Q: Which surface of the target does this binder cover? The target is a VapC family toxin, from a type II toxin-antitoxin system in Sphingomonadales, and the sequence may be just one domain of it. The binder is a 90-residue minibinder.
Target sequence: MIIIDTSTWVDHFRGIDTLLDSPPVQSVRRLLHPFVYGELLLSGLPKNSAVREILQDLQMAPIAEPSEVAAFIEWAGLAGTGVGYVDAHLLVSARMLENGRLLTQDRNLMAQAQRLDMAYQP
Starting binder: MIKIRSQTAQFSAYMAFLYVEQHAPDDPELRELARRLRLAADEGIGRREKEELGELAERLAERVAAEGNSVPQRSFVRWARLFAVVYGKE

Here is the predicted structure of the unmutated complex.
């Protein structure tokens, strides 16, 4: 199972790349994190309903408690790495899954996901 | 000696330690579990000891779940059970 970060979704819907259409990504279960969904809404979803239908068909990722995310930030040494708070939630949500990974193209988040053995690299 | 392969097990040990430190400092069973989880994460343990630790983690998760449903209790239960699943799979 994978969680996909906000910028990767945005790039897909804007047609910047075809990563999410690729066989390695299509062959795994993709979860929509509720905070990613909120960020997509704030970024302005396209007018056509196809994007909203795609997102509605995804299973939602679990949301970690704020205390669990705070513990993870300290344990994993995320302070000062350029990883944002929503990104930290994505990492913990993936860690709550037995085989959860994070798909991202953001350099800072990728570096931390790789260090934590959580990066999905198709 | 079976080396811990997943950082999930290491984080689960940390979450158990935090629970004991913050919410159950005088509970001898939970203190012992937190100690054993940390030792297993840091140094590795044998196969039979791994099975015993997994069973202990599951039993104490059930005990804590029966005692209440606070956020700290739910977090402890989540990570203790996840430790047992991940560590028991090799």
């Amino acid at each position: 199972m994978i969680i996909i970060d906000t910028s990767t979704w945005v790039d897909h819907f804007r047609g910047i790349d075809t990563l999410l259409d690729s066989p390695p990504v299509q062959s795994v279960r993709r979860l929509l994190h509720p905070f990613v969904y909120g960020e997509l809404l704030l970024s302005g979803l396209p007018k056509n309903s196809a994007v909203r239908e795609i997102l509605q068909d995804l299973q939602m990722a679990p949301i970690a408690e704020p205390s669990e995310v705070a513990a993870f930030i300290e344990w994993a040494g995320l302070a000062g790495t350029g990883v944002g708070y929503v990104d930290a939630h994505l990492l913990v949500s993936a860690r709550m899954l037995e085989n959860g990974r994070l798909l991202t193209q953001d350099r800072n988040l990728m570096a931390q996901a790789q260090r934590l053995d959580m990066a999905y690299q198709p | 000696m079976i080396k811990i392969r997943s950082q999930t097990a290491q984080f689960s040990a940390y979450m158990a330690f935090l629970y004991v430190e913050q919410h159950a400092p005088d509970d001898p069973e939970l203190r012992e579990l937190a100690r054993r989880l940390r030792l297993a994460a840091d140094e590795g343990i044998g196969r039979r000891e791994k099975e015993e630790l997994g069973e202990l983690a599951e039993r104490l998760a059930e005990r804590v779940a029966a005692e209440g449903n606070s956020v700290p209790q739910r977090s402890f239960v989540r990570w203790a059970r996840l430790f047992a699943v991940v560590y028991g799979k090799e």

A: It covers a patch that is greasy in the middle and charged around it. The target's A71, F72 and W75 form the greasy part with V92, M96 and L116. Around them lie the acids E65, E68, E98 and D117 and the bases R95 and R115. The binder uses two helices. From helix 1, F11 and Y14 lie against A71 and W75, M15 reaches E68, and Q7 and T8 sit by R95. From helix 4, R74 and R78 form salt bridges with E65 and E68, S75 and W79 hydrogen-bond to E68, and L82 covers M96. All of this, poses and binding verdicts alike, is computed by structure prediction; none of it has been measured.

Q: Start with S75D, on helix 4. The serine hydrogen-bonds to the target's E68. What does an acid do there?

A: S75D is predicted to bind much more weakly, so the starting design stays the reference. The serine is small and touches E68 while bonding to it. With aspartate, the model no longer places the residue with confidence. A likely reason is charge: the new acid faces an acid, with E65 close by as well.

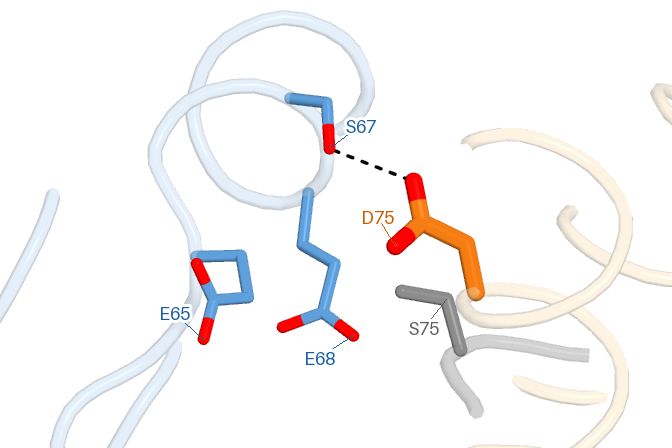
Close-up of S75D, with the old side chain in gray, the new one in orange and the target's E65, S67 and E68 in blue. Throughout, dashed lines are the polar contacts of just the one model drawn; the text follows the consensus of the predictions, so the two can differ.

Q: The next step combines Q7K + A16V + A61V. Q7 is on helix 1, bonded through its backbone to the target's R95 and resting on L116. A16, on helix 1, and A61, on helix 3, have no steady contact with the target. How does the trio do?

A: The trio is predicted to bind more tightly than the reference and replaces it. K7 gives up the backbone bond to R95 but keeps L116 and adds D117, where a positive charge plausibly suits the acid. V16 and V61 still touch nothing on the target. The three mutations arrive together, so the gain can't be assigned to any one of them.

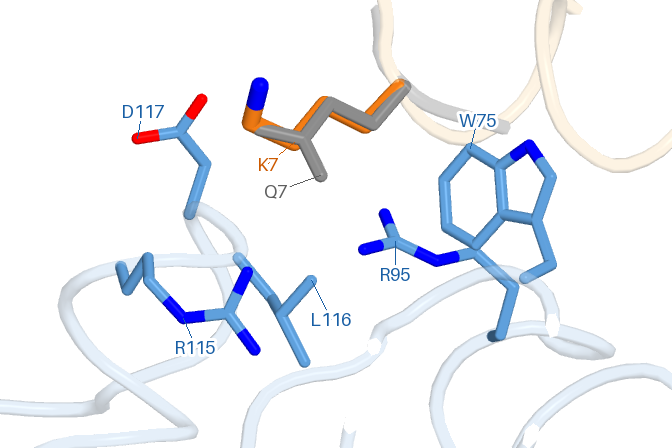
Close-up of Q7K beside the target's W75, R95, R115, L116 and D117.

Q: Now M15L + R74K + R78F. M15 sits on helix 1 against the target's E68 and A71; the two arginines on helix 4 pair with E65 and E68. Does the interface tolerate all three?

A: No, the modelled binding becomes much weaker, and the reference stands. L15 keeps E68 but loses A71. K74 has no steady contact, and F78 still covers M96 but cannot form a salt bridge with E68. Losing charge pairs beside two acids probably hurts, though the step doesn't show which mutation costs most.

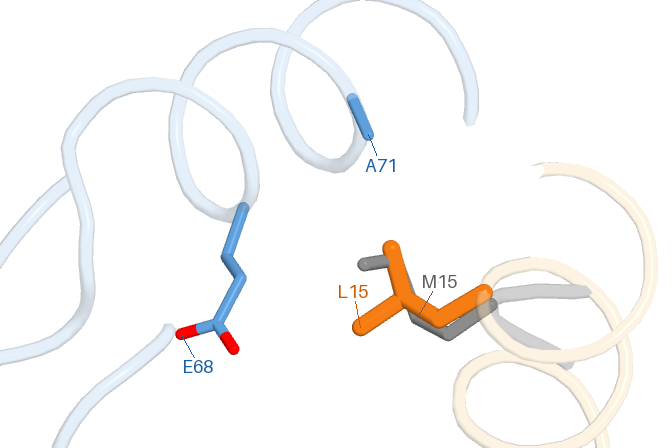
Close-up of M15L with the target's E68 and A71.

Q: What about F11A + L82E + V86I? F11 lies on the target's F72 and W75, L82 covers M96, and V86, also on helix 4, has no steady contact.

A: This combination is expected to bind far more weakly, and the reference is unchanged. None of the three new residues gets a placement the model trusts, so there are no new contacts to compare. Two apolar side chains over a greasy surface are cut down or replaced by a charge, which may well matter, but the shares can't be separated.

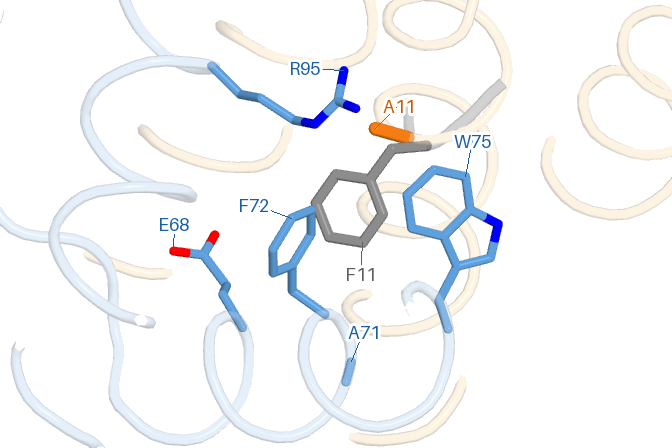
Close-up of F11A, with the target's E68, A71, F72, W75 and R95 drawn.

Q: F11Y keeps the aromatic ring and adds only a hydroxyl. Is that a safe trade?

A: Not by the predictions: F11Y binds much more weakly in the model, and F11 stays in the reference. Yet the contacts look richer. Y11 still lies on F72 and W75, adds R95, and its side chain hydrogen-bonds to the backbone of the target's E68. The contacts do not explain the drop.

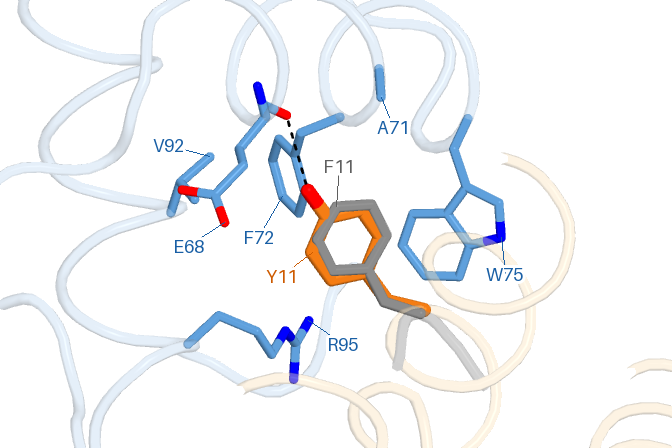
Close-up of F11Y among the target's E68, A71, F72, W75, V92 and R95.

Q: On helix 4, W79 hydrogen-bonds to the target's E68 and covers R95 and M96. How does W79H fare?

A: Much worse: the predicted binding falls sharply, and the tryptophan stays. The histidine has no confident placement, so its contacts can't be read. It is a smaller, more polar ring, and probably can't cover what the tryptophan covers.

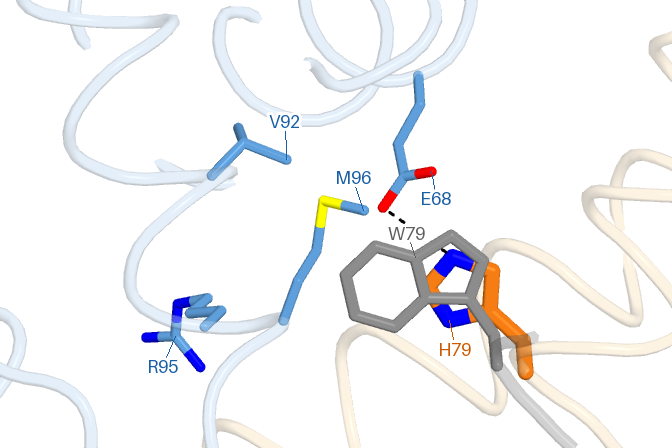
Close-up of W79H with the target's E68, V92, R95 and M96.

Q: Y14Q is next. The tyrosine, on helix 1, rests on the target's A71 and W75. Is a polar, non-aromatic side chain enough?

A: It falls short, with Y14Q predicted to bind more weakly than the reference, which keeps its tyrosine. Q14 still touches W75 but loses A71, and the salt bridge between the binder's R74 and the target's E65 disappears too. The missing aromatic ring is a reasonable suspect.

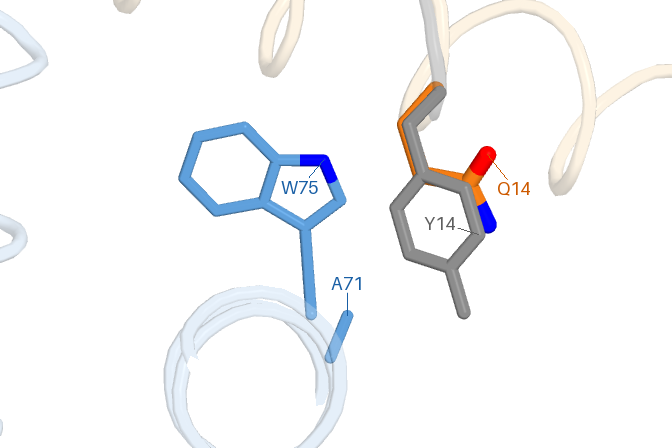
Close-up of Y14Q beside the target's A71 and W75.

Q: T8, near the start of helix 1, now hydrogen-bonds to the target's R95 and lies against it. What happens with the much larger T8Y?

A: T8Y is predicted to bind much more weakly, so threonine remains. That is hard to read from the contacts. Y8 stays on R95, with its side chain now bonding to that residue's backbone, and K7 gains hydrogen bonds to R95 and R115. The tyrosine's bulk may be the problem, but nothing in the contacts proves it.

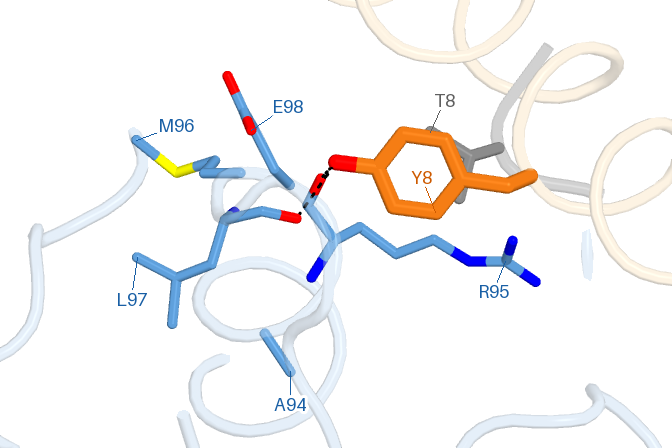
Close-up of T8Y with the target's A94, R95, M96, L97 and E98.

Q: A41N is on helix 2, away from the target. Can a mutation there matter?

A: In the prediction it does: A41N binds more tightly and becomes the new reference. Neither A41 nor N41 has a steady contact with the target. Elsewhere, K7 now also reaches W75, and L82 also reaches E98. Those shifts accompany the gain, but why a change at 41 would bring them is not clear from the contacts.

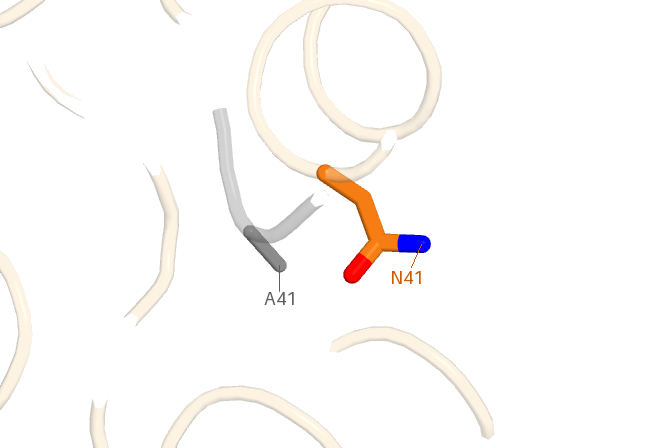
Close-up of A41N, the old binder laid onto the new pose, with no target residue close enough to be drawn.

Q: F17R also sits off the interface, on helix 1. It swaps a large greasy side chain for a charged one. What is the verdict?

A: The modelled binding gets tighter again, and F17R joins the reference. R17, like F17, has no steady contact with the target. The interface even appears to lose a little: F11 no longer touches A71, and R74 drops its salt bridge with E65. The contacts therefore don't account for the gain.

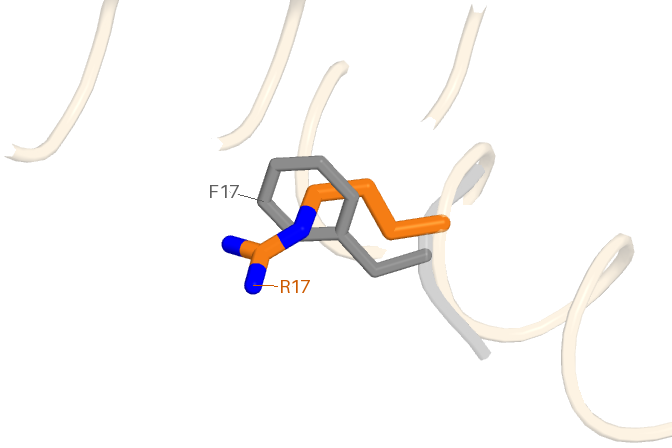
Close-up of F17R, where no target residue is close enough to be drawn.

Q: The following step is K7Q + T8D + W79M. In the reference, K7 touches the target's W75, L116 and D117, T8 bonds to R95, and W79 bonds to E68 and covers V92, R95 and M96. What do the three do together?

A: Together they are predicted to weaken binding greatly, and the reference holds. Q7 returns to a backbone bond with R95 and contact with L116. D8 forms salt bridges with the target's R95 and R101, and R74 regains E65. On the other side, M79 keeps only its contact with E68. New charge pairs evidently don't rescue the combination, and the smaller side chain at 79 may contribute, as W79H alone also does badly.

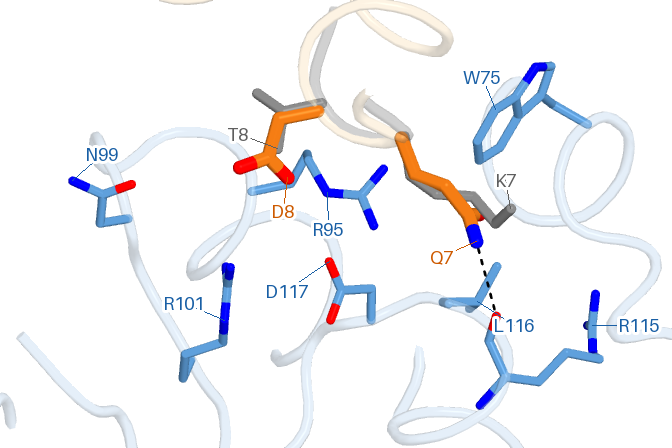
Close-up of K7Q and T8D with the target's W75, R95, N99, R101, R115, L116 and D117.

Q: K7E reverses the charge at position 7 and changes nothing else. Does the sign matter?

A: It seems to, as K7E is expected to bind more weakly and the lysine stays. The firm contacts with W75, L116 and D117 shrink to slight ones, with a light touch on R95, and Y14 loses A71. An acid near the target's D117 would be repelled, which fits.

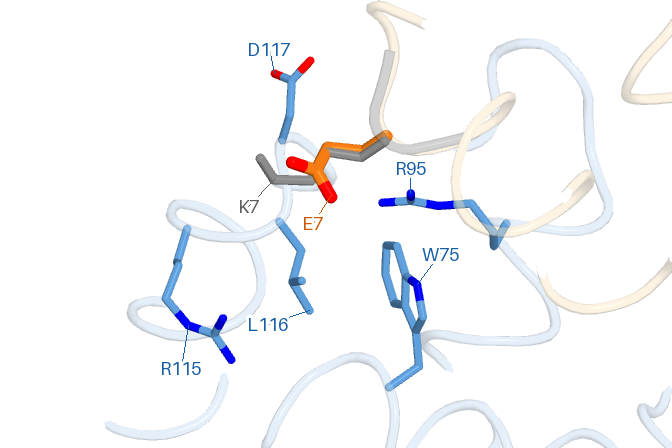
Close-up of K7E near the target's W75, R95, R115, L116 and D117.

Q: L18, on helix 1, only grazes the target's A71. What does L18R change?

A: Almost nothing: L18R is predicted to bind about as tightly as the reference, which keeps its leucine. R18 lies more firmly against A71, but this is an edge contact with a small side chain and apparently adds little.

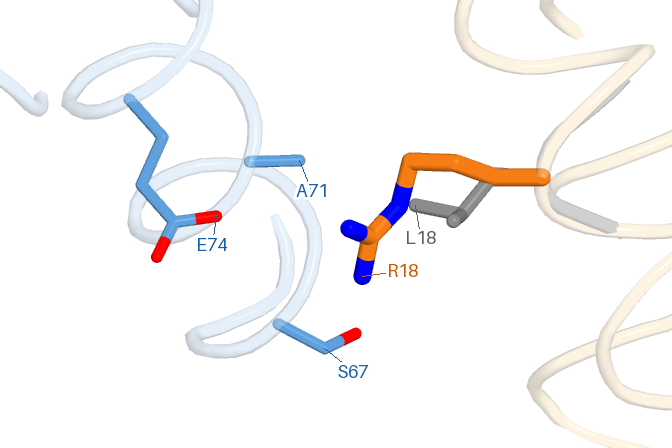
Close-up of L18R with the target's S67, A71 and E74.

Q: Next come F11V + L18N + S75R. F11 covers the target's F72 and W75, L18 grazes A71, and S75 bonds to E68. How does this set score against the reference?

A: Far below it, with much weaker binding predicted, so nothing is carried forward. V11 still touches F72 and W75 and adds R95, while M15 gains F72. N18 loses its contact, and K7 lets go of W75. R75 reaches E65 and E68 and bonds to S67, so opposite charge alone doesn't save the set. The contacts don't say which mutation is to blame.

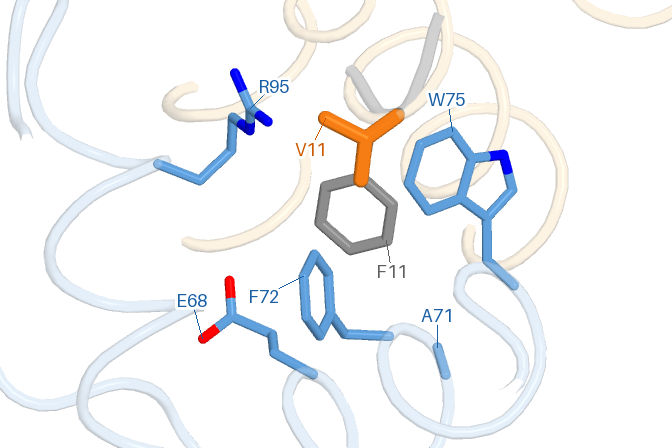
Close-up of F11V with the target's E68, A71, F72, W75 and R95.

Q: And K7H + Q10N + M15Y, all on helix 1? Q10 has only a slight contact with the target's W75, and M15 covers E68 and A71.

A: This trio is also modelled as binding much more weakly, and the reference remains. The prediction gives no trustworthy placement for H7, N10 or Y15. With no contacts to compare and three mutations at once, the cause stays open.

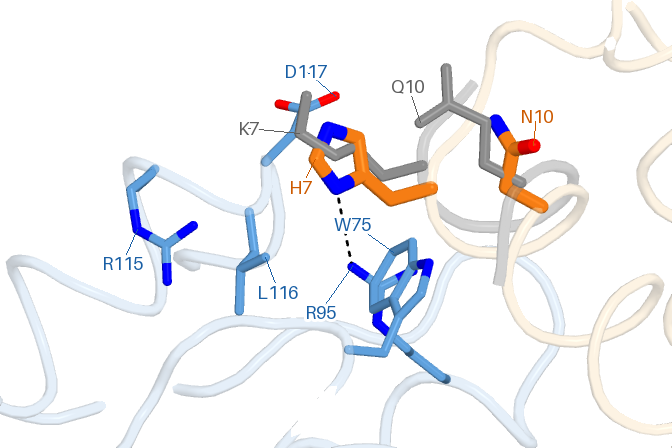
Close-up of K7H and Q10N with the target's W75, R95, R115, L116 and D117.

Q: K7G removes the side chain at position 7 altogether. Is it missed?

A: Apparently so, since K7G is predicted to bind more weakly and lysine is kept. Glycine leaves only faint contact with W75 and R95, and L116 and D117 are lost. R74 regains its salt bridge with the target's E65, but that doesn't make up the difference. With no side chain, there is little left to cover this corner.

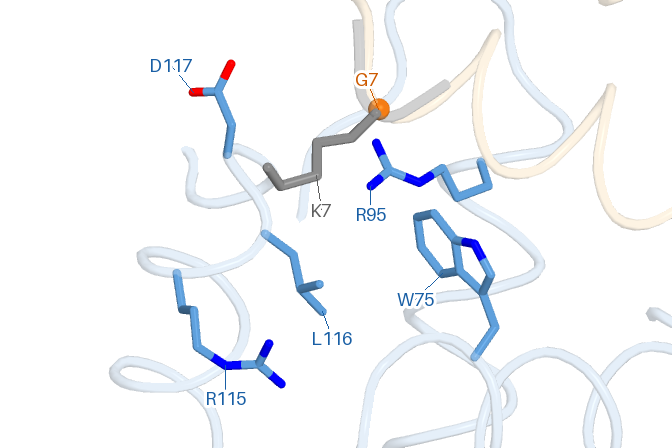
Close-up of K7G with the target's W75, R95, R115, L116 and D117.

Q: Y14R tries a long, positively charged side chain against the target's A71 and W75. Does length replace the ring?

A: Not fully: the predicted binding is weaker, and the reference keeps Y14. R14 holds on to W75 but loses A71, which F11 picks up instead. As with glutamine, the aromatic ring is gone, and that is the simplest explanation.

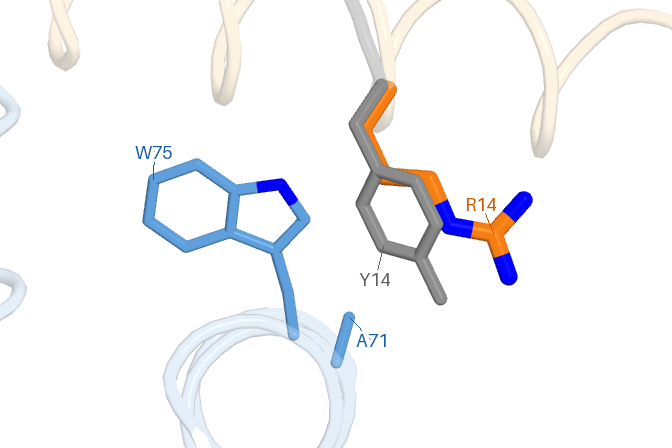
Close-up of Y14R beside the target's A71 and W75.

Q: K7M + S75G + L82F touches three contact positions. K7 reaches the target's W75, L116 and D117, S75 bonds to E68, and L82 covers M96 and E98. What comes of it?

A: A much weaker predicted binder, so the reference stays put. M7 keeps W75 and L116 but not D117. G75 has no side chain to bond with E68 and only brushes it. F82 keeps E98 but loses M96. Each position gives something up, and the step can't rank the losses.

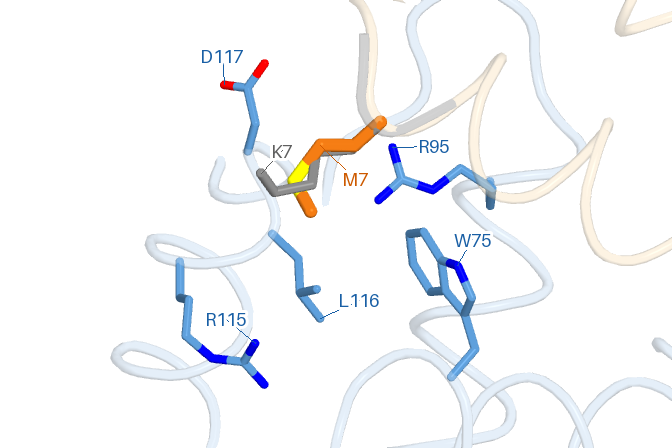
Close-up of K7M with the target's W75, R95, R115, L116 and D117.

Q: V61I, on helix 3, makes a slightly larger greasy side chain away from the target. Any effect?

A: None to speak of; V61I is predicted to bind about as tightly as the reference, and V61 is retained. Neither side chain has a steady contact with the target, and the two are chemically very alike.

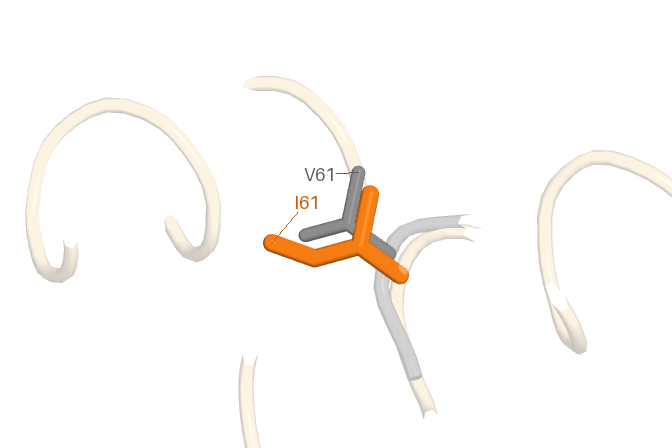
Close-up of V61I, with no target residue close enough to be drawn.

Q: Which design is best overall, then?

A: The reference carrying Q7K + A16V + A61V + A41N + F17R. It is predicted to bind much more tightly than the starting design, with a confident interface. Besides the contacts already described, K89 on helix 4 forms a salt bridge with the target's E98.
Final binder: MIKIRSKTAQFSAYMVRLYVEQHAPDDPELRELARRLRLANDEGIGRREKEELGELAERLVERVAAEGNSVPQRSFVRWARLFAVVYGKE

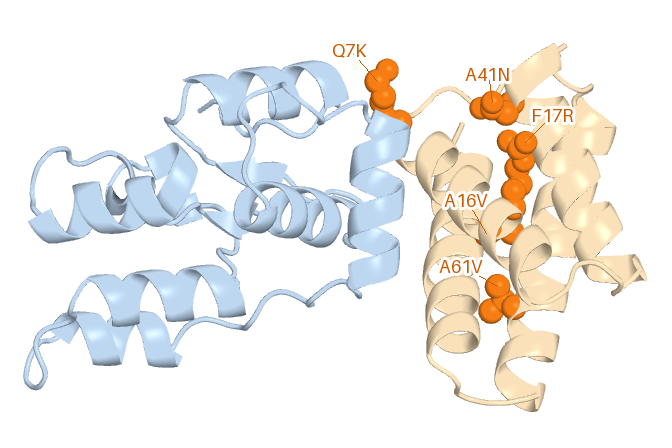
The whole final complex, with the target in pale blue, the binder in pale orange and the side chains that differ from the start as orange spheres.

Q: What does this target want from a binder?

A: The predictions favor aromatic side chains over the greasy centre. F11 belongs on F72 and W75: even tyrosine does badly there, and alanine and valine appear only in failing combinations. Y14 suits A71 and W75 better than glutamine or arginine. W79 spans E68, V92, R95 and M96, and histidine is a poor substitute.

Near E68, they favor a small side chain that can hydrogen-bond, as S75 does, and warn against an acid. Beside L116 and D117, lysine at 7 does better than glutamate or glycine; its advantage over glutamine is untested alone. By R95, threonine at 8 is preferred to tyrosine.

M15, R78 and L82 also carry contacts, but they change only in combinations, so keeping them is the cautious choice. The salt bridge from R74 to E65 is a poor guide: it vanishes in a better design and returns in a worse one.

Finally, contacts aren't everything. A41N and F17R each improve the prediction without touching the target, so positions off the interface deserve trials too.